The residue that gives this site its character is a lysine in a loop of the target, a DUF5615 domain-containing protein from Candidatus Roizmanbacteria. Both chains of the antibody reach for it, one with an acidic side chain and an aromatic ring, the other through its backbone. Every structure and every binding outcome here was computed, not measured in a lab.

The target sequence: MKFLVDENIPHSLIAFFIEKNYEILDVKNSKYHQANDEELSDLSVKENYIIITFDKDFLGIKKKQKQLRCIILNLSTLDVDYLKSYLEILFKKHKNILEKNNFLIFCKRDELVVF

The starting antibody, VH then VL: VH: EVQLVQSGAEVKKPGASVKVSCKASGYTFLRSELYWVRQAPGQGLEWIGEIIPNSGKTNFNEKFKSRATLTVDTSTSTAYLELSSLRSEDTAVYYCARYGPDDYWGQGTLVTVSS VL: DIQMTQSPSSLSASVGDRVTITCKASQNIRDRLAWFQQKPGKAPKGLIRSADSLQSGVPSRFSGSGSGTDFTLTISSLQPEDFATYYCQQPYSASITFGQGTKVEIK

Structure prediction before any mutation:
């Protein structure tokens, strides 16, 4: 799986993706630094990235860009150990969703909503 | 502190190849995208290409695509530019640079191509 | 490729002057424009990203503006250390391009 990691994602959470040997584009440390959400959504569709973000604005972008593959972390905490554990469970239990051509996963503390 | 330290000056004959190294320190090497720029004497800046160390994915200026190779050694946090079939117009200072919130550049490597 | 054209190619100015450099893209690049400073024998130094965002440690006398195709770098009160060559760069397309440079010299 290939991930486009939004610039607001903590550095220590990026270590999770590197340790799992996932291909990443770290937006903050790329030529796409400070690119807007439409540019990032276009890039993700063109290059087959899954967007990882805290930004709920991607809910609206998903309605316009049907091919978007996105995970929104709408959790009450920025605790990196909690976020890592959440993503580990997500990637194990919901592989079938992550393999689809398009999706938006809205992550909440005790549940997730798939669009 | 972020540092990019490049290999020393090189003198080459036409038709030869050169390999310039760029050793990174002070940040997570696998996180940042690197790019290469050259500057011929008295001339402006010319982008050669870029590499994502995490995946090895590259993009090139079409002018160099057939002659340039970008690689990384993640165990030593070192990026390499190799340029083949050298000509006199390849005489330039070659820079590596890191993308990010702030730009960081290597000190430059003079490559002189003379018959 | 997106062609970047700077104006002027060179200028002469005195310490304390306001200096304005323009950069024109051959097609719409939104706000995806960077400015770099280069002194002789040195690597370029980043000044501005995204048309108007100063990089860390860059003095506030530097500012950028513009969007689309027309961009401006302004130095509000030129200092002795600002005599250099300035380049614009677009990282918008897959193939990154630089302007040809603007040399700022002592009058």
């Amino acid at each position: 799986m290939k991930f486009l990691v939004d610039e607001n994602i903590p550095h220590s959470l990026i270590a999770f993706f590197i340790e799992k040997n996932y291909e990443i584009l770290d937006v903050k440390n790329s030529k796409y630094h400070q690119a807007n959400d439409e540019e990032l959504s276009d890039l993700s569709v063109k290059e087959n990235y899954i967007i990882i973000t805290f930004d709920k604005d991607f809910l609206g972008i998903k309605k316009k860009q049907k091919q978007l593959r996105c995970i929104i972390l709408n959790l009450s905490t920025l605790d990196v150990d909690y976020l890592k554990s959440y993503l580990e469970i997500l990637f194990k239990k919901h592989k079938n969703i992550l393999e689809k051509n398009n999706f938006l996963i809205f992550c909440k503390r005790d549940e997730l909503v798939v669009f | 502190e972020v540092q990019l330290v490049q290999s020393g000056a090189e003198v080459k004959k036409p038709g030869a190849s050169v390999k310039v190294s760029c050793k990174a320190s002070g940040y997570t090497f696998l996180r940042s995208e690197l790019y290469w720029v050259r500057q011929a004497p008295g001339q402006g800046l010319e982008w050669i290409g870029e590499i994502i160390p995490n995946s090895g994915k590259t993009n090139f200026n079409e002018k160099f695509k057939s002659r340039a190779t970008l690689t990384v050694d993640t165990s030593t946090s070192t990026a390499y530019l190799e340029l083949s079939s050298l000509r006199s117009e390849d005489t330039a200072v070659y820079y590596c640079a890191r993308y990010g919130p702030d730009d960081y550049w290597g000190q430059g490597t003079l490559v002189t191509v003379s018959s | 490729d997106i062609q970047m054209t700077q104006s002027p190619s060179s200028l002469s100015a005195s310490v304390g002057d306001r200096v304005t450099i323009t950069c024109k893209a051959s097609q719409n690049i939104r706000d995806r424009l960077a400015w770099f400073q280069q002194k002789p024998g040195k690597a370029p130094k980043g000044l501005i990203r995204s048309a108007d965002s100063l990089q860390s440690g860059v003095p506030s006398r530097f500012s950028g503006s513009g969007s689309g195709t027309d961009f401006t770098l302004t130095i509000s009160s030129l200092q002795p250390e600002d005599f250099a060559t300035y380049y614009c760069q677009q990282p918008y397309s897959a193939s990154i391009t630089f302007g040809q440079g603007t040399k700022v010299e002592i009058k």

Numbering runs sequentially along each chain. The lysine is K31 of the target. In the starting model, VH E50 formed a salt bridge with it and VH Y99 lay against it and S30. VL R32 paired with target E39 while hydrogen bonding to the K31 backbone. At the other end of the site, VH R31 met H11, I14 and D26, and VH K57 paired with E47. Mutations were tried in turn, each on the best design so far.

Here's my read on I to V at VL position 96: probably a gain in predicted affinity. The old isoleucine made only marginal contact with K31, and the valine did the same. Small new contacts appeared elsewhere, from VH E33 to S30 and from VL R32 to target Y32, but they don't clearly explain the gain. V96 was carried forward into the running best.

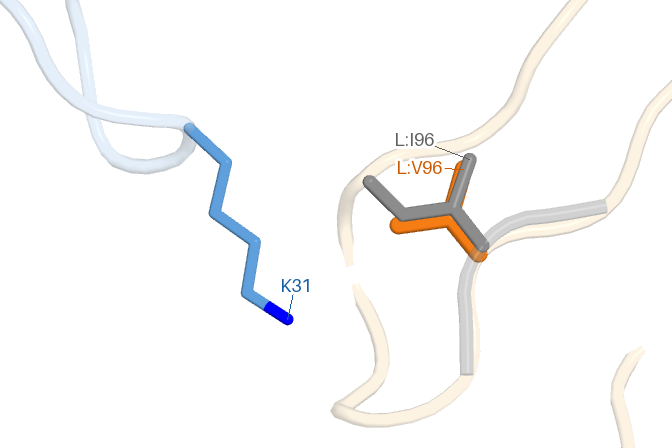
VL I96V beside target K31, with the old side chain in gray, the new one in orange and the target in blue. Throughout, dashed lines are the polar contacts of just the one model drawn; the discussion ignores those that don't recur across predictions.

The modeled complex suggested that Y to K at VH position 99, versus the running best, would loosen binding dramatically. Y99 had packed against S30 and K31. With lysine there, the model could no longer place the antibody reliably. The likely reason is the lost aromatic ring, whose broad surface a lysine can't replace. Y99 stayed.

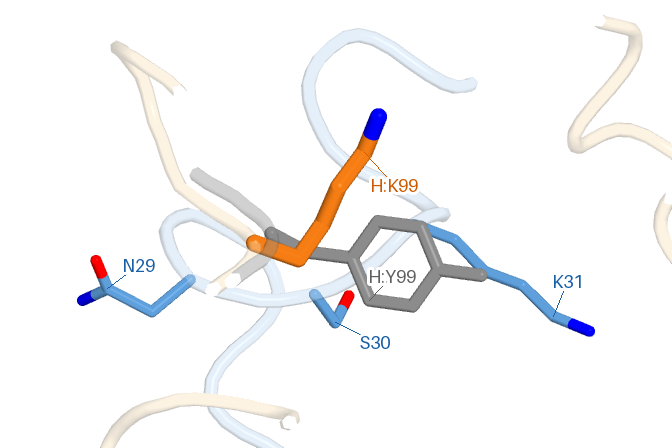
VH Y99K near target N29, S30 and K31.

Next came a double mutant, N to T at VH position 54 with P to N at VH position 101, and the predicted result was a loss relative to the running best. T54 kept the hydrogen bond to the I24 backbone but gave up packing on E23. N101 traded its packing on K28 and H33 for a hydrogen bond to H33. Perhaps the new polar contact didn't repay the lost surface, though the pair can't be separated. Neither mutation was kept.

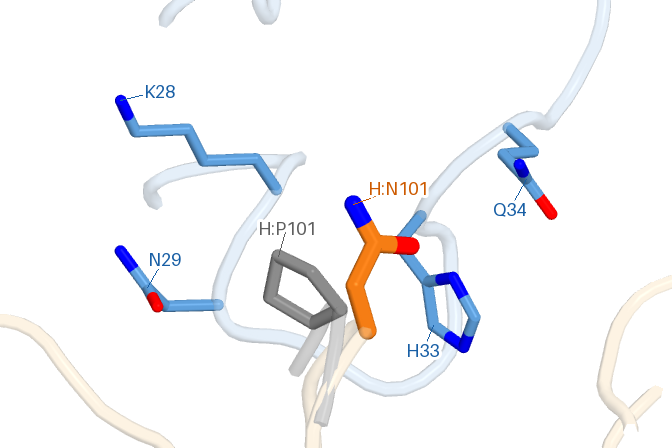
VH P101N near target K28, N29, H33 and Q34.

On this prediction, combining Y to L at VL position 92 with S to T at VL position 93 would make binding weaker. Y92 had packed on E39, where L92 made only slight contact, plausibly because it lacks the ring's surface. T93 preserved the backbone hydrogen bond to K31, but the neighboring one from A94 disappeared. The running best was unchanged.

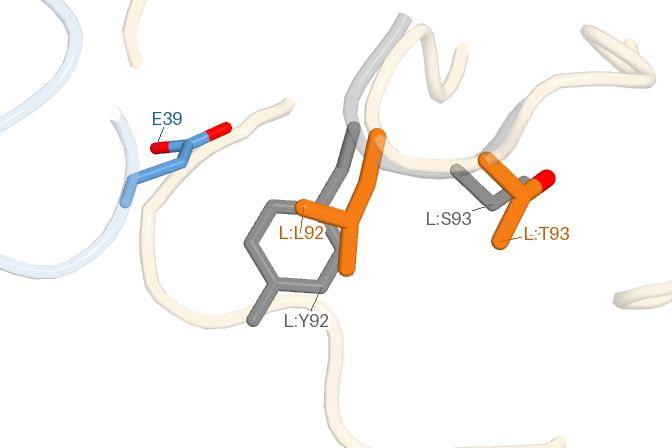
VL Y92L and S93T near target E39.

In the mutant with T to P at VH position 28 and E to K at VH position 33, the predicted interaction with the target was severely weakened. T28 had only grazed H11 and I18. E33 did more, packing on S30 and hydrogen bonding to the K31 backbone, alongside a backbone-to-backbone bond with N29. The model found no dependable placement for the mutant. A second positive charge close to K31 may have hurt, but the proline could also share the blame. Both were dropped.

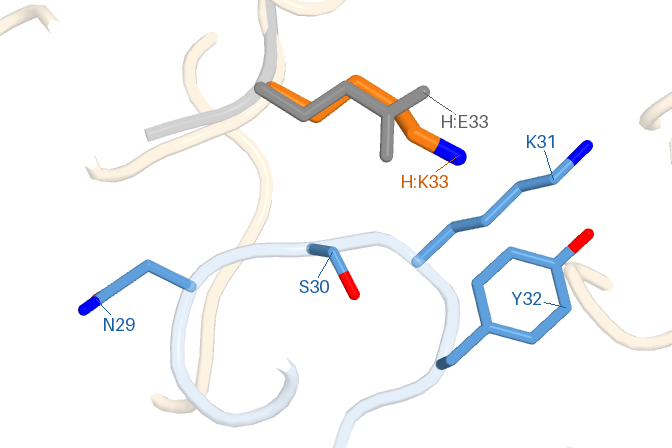
VH E33K laid onto the earlier design's pose, near target N29, S30, K31 and Y32.

Scoring Y to E at VH position 99, P to W at VH position 101 and S to N at VL position 50 together suggested far poorer binding to the target. The starting residues had touched S30 and K31, K28 and H33, and Q34, respectively, and none of those contacts could be confirmed in the mutant. Glutamate has the opposite charge to K31, yet it also lacks tyrosine's ring, which may matter more. With three changes at once, no single culprit can be named. The running best stood.

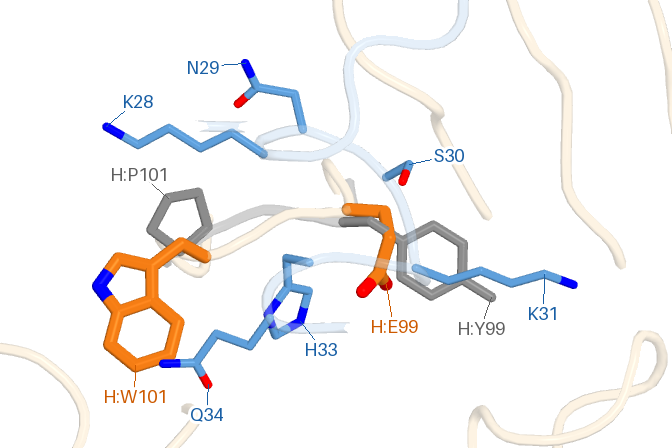
VH Y99E and P101W near target K28, N29, S30, K31, H33 and Q34.

Here's my read on R to L at VH position 31, S to N at VH position 32 and G to L at VH position 100: probably a large loss in predicted affinity. R31 had a salt bridge with D26 and contacts with H11 and I14, while S32 and G100 touched the target only lightly. No trustworthy arrangement emerged for the mutant. One possibility is that a bulky leucine in place of glycine crowded the loop, but the trio doesn't isolate it. All three reverted.

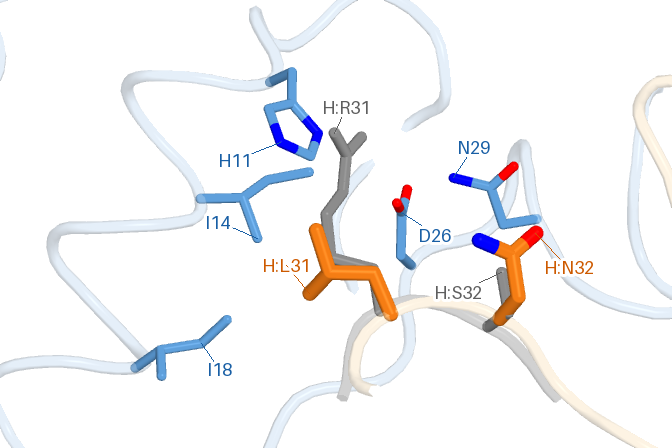
VH R31L and S32N near target H11, I14, I18, D26 and N29.

The modeled complex suggested that P to Y at VL position 91, versus the running best, would not materially change binding to the target. P91 had scarcely met K31, whereas Y91 packed on it, as a larger aromatic side chain can. Against that, VL Y92 lost its packing on E39 and VL R32 its contact with target Y32, so the exchange may simply have evened out. P91 remained in the running best.

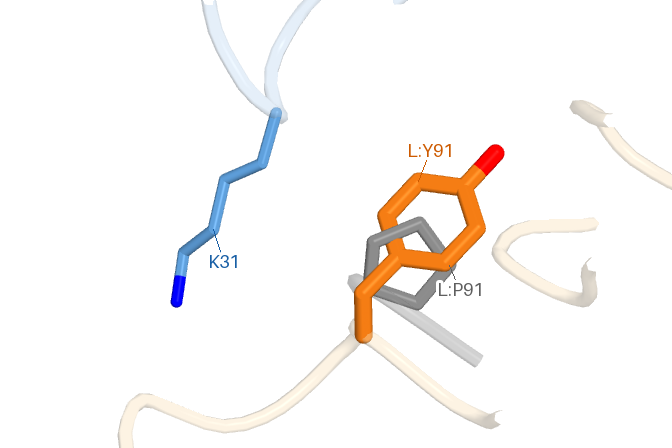
VL P91Y beside target K31.

For the triple mutant with Y to K at VH position 99, Y to E at VL position 92 and V to D at VL position 96, the predicted result was a heavy loss relative to the running best. The model again gave no reliable pose. Since Y99K had been predicted to fail badly by itself, it could account for this result alone, leaving the two VL mutations unresolved. None was kept.

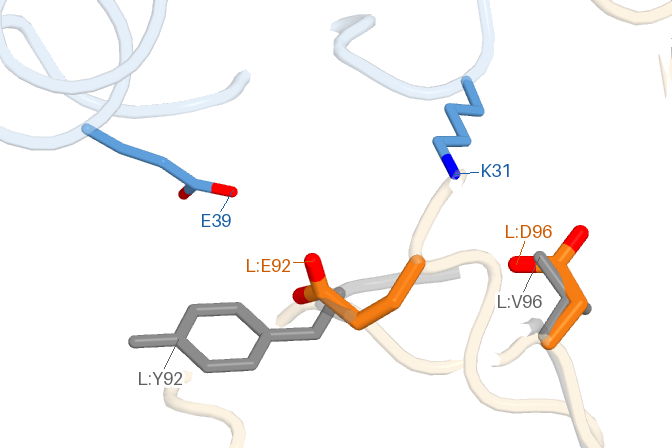
VL Y92E and V96D laid onto the earlier design's pose, near target K31 and E39.

On this prediction, joining R to Y at VH position 31 with D to K at VL position 31 and D to N at VL position 52 would make binding essentially no different. VH Y31 gave up the salt bridge with D26 and the hydrogen bond to H11, but packed on H11, I14 and I18. Hydrophobic contact may have offset the lost charge pairing. Neither VL replacement settled against the target. The running best kept its original residues.

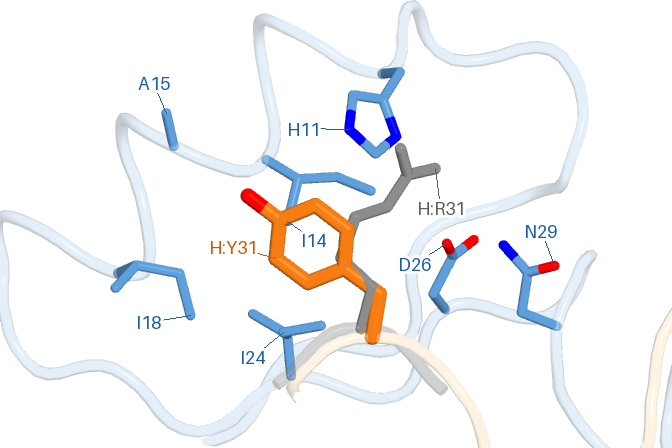
VH R31Y near target H11, I14, A15, I18, I24, D26 and N29.

In the mutant with R to L at VH position 31 and E to Q at VH position 33, the predicted interaction with the target was strengthened. L31 packed on I14, I18 and D26, a sensible match of greasy side chains at the two isoleucines. Q33 retained every contact E33 had made with N29, S30 and K31. The two mutations weren't tested apart, and both joined the running best.

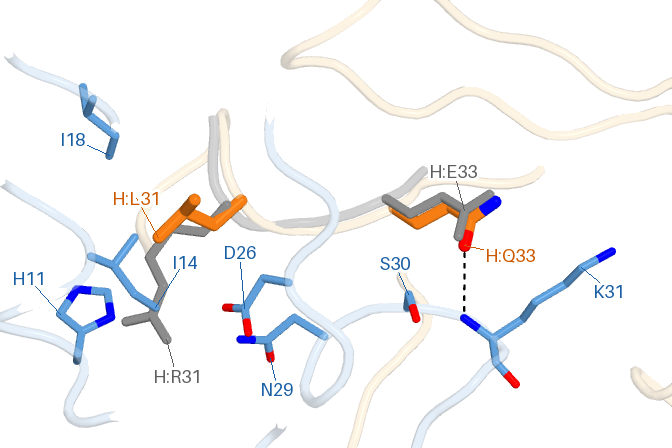
VH R31L and E33Q near target H11, I14, I18, D26, N29, S30 and K31.

Scoring L to Y at VH position 31, P to V at VH position 53 and P to Y at VL position 91 suggested better binding to the target. VH Y31 kept its predecessor's contacts and added H11, while VL Y91 packed on K31. V53, like P53, had no steady contact. Some packing by VH N54 and P101 was lost, so extra aromatic surface is a reasonable but unproven explanation. All three mutations were carried forward.

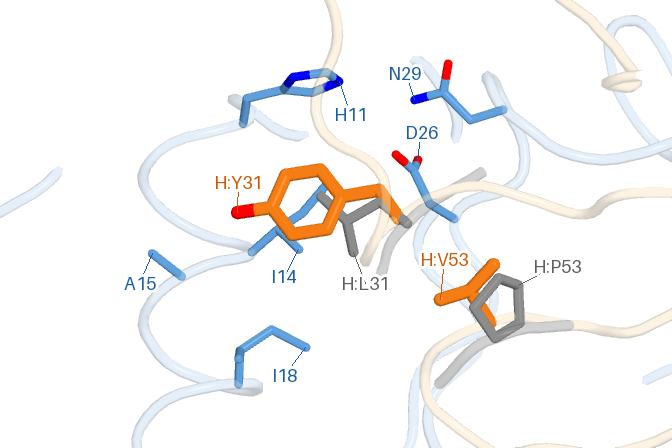
VH L31Y and P53V near target H11, I14, A15, I18, D26 and N29.

Here's my read on E to P at VH position 50 with R to Q at VL position 30: probably a steep loss in predicted affinity. E50 had held K31 through a salt bridge, and R30 had packed on E39. Proline carries no charge to pair with the lysine, which may explain much of the damage, though R30Q came along too. The model lost its confident pose, and both mutations were discarded.

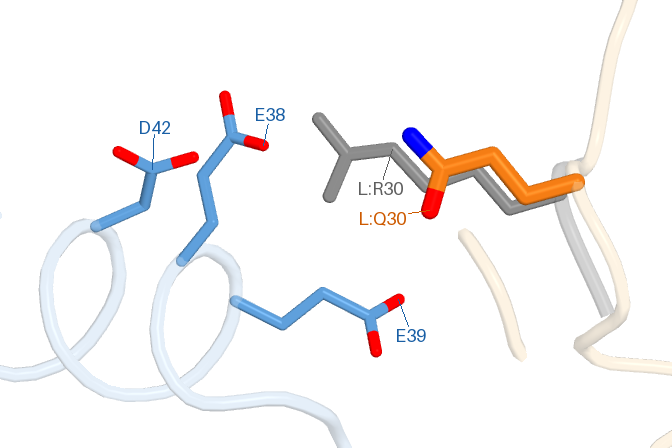
VL R30Q laid onto the earlier design's pose, near target E38, E39 and D42.

The modeled complex suggested that P to Y at VH position 101, R to A at VL position 32 and S to T at VL position 53, versus the running best, would greatly loosen binding. Y101 packed on Q34 instead of N29, and T53 behaved like S53. A32 kept only a trace of contact with E39, losing the salt bridge and the hydrogen bonds to the K31 and H33 backbones. Alanine's small, uncharged side chain can't supply those, a likely contributor. The running best was unchanged.

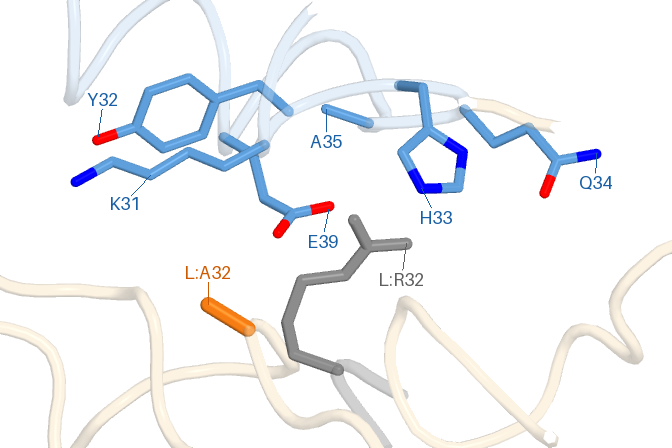
VL R32A near target K31, Y32, H33, Q34, A35 and E39.

For Y to W at VH position 31, E to D at VH position 50 and D to K at VL position 31, the predicted result was again a large loss relative to the running best. W31 still packed on H11, I14 and I18 but not D26. D50 kept the salt bridge to K31 without the packing, perhaps because aspartate is shorter. VL K31 removed a like-charge clash with E39 but found no steady contact. The contacts don't fully explain so large a drop, and nothing was carried forward.

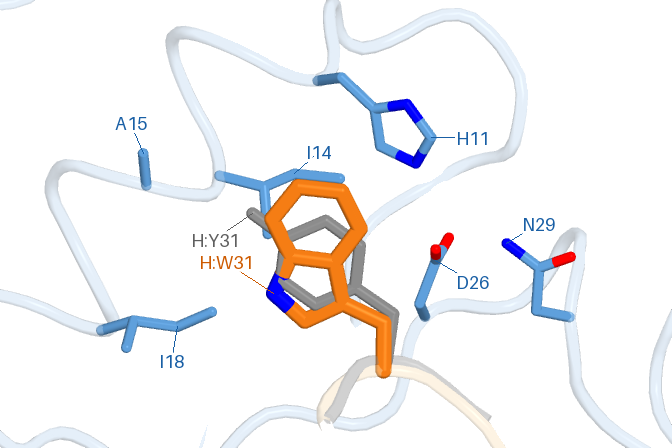
VH Y31W near target H11, I14, A15, I18, D26 and N29.

The overall best was therefore the running best with VH Y31, Q33 and V53 and VL Y91 and V96, predicted to bind far better than the start: VH: EVQLVQSGAEVKKPGASVKVSCKASGYTFLYSQLYWVRQAPGQGLEWIGEIIVNSGKTNFNEKFKSRATLTVDTSTSTAYLELSSLRSEDTAVYYCARYGPDDYWGQGTLVTVSS VL: DIQMTQSPSSLSASVGDRVTITCKASQNIRDRLAWFQQKPGKAPKGLIRSADSLQSGVPSRFSGSGSGTDFTLTISSLQPEDFATYYCQQYYSASVTFGQGTKVEIK

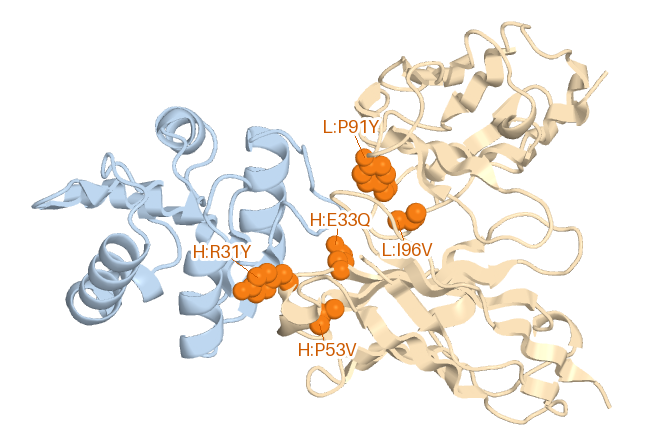
The whole final complex, with the target in pale blue, the binder in pale orange and the side chains that differ from the start as orange spheres.

What does this target want from a binder? The predictions favor building around K31: a glutamate at VH position 50 to pair with its charge, and a tyrosine at VH position 99 to lie against it. Losing Y99 was costly even as a single mutation; the evidence for E50 comes only from combinations. They also favor an arginine at VL position 32, facing E39, and a tyrosine at VL position 91, which looked neutral alone but was part of a winning set.

Around I14 and I18, the predictions favor a hydrophobic or aromatic residue at VH position 31. Tyrosine is the best supported, while tryptophan appeared only in a losing combination. At VH position 33, a neutral glutamine that keeps the loop contacts looks suitable, and lysine looks risky. Proline at VH position 101 is worth keeping, since asparagine, tryptophan and tyrosine all appeared in losing sets, though never alone. Glycine at VH position 100 deserves similar caution. At VL position 96, a small change to valine was favored even though its contact was slight, a reminder that contacts don't explain every prediction.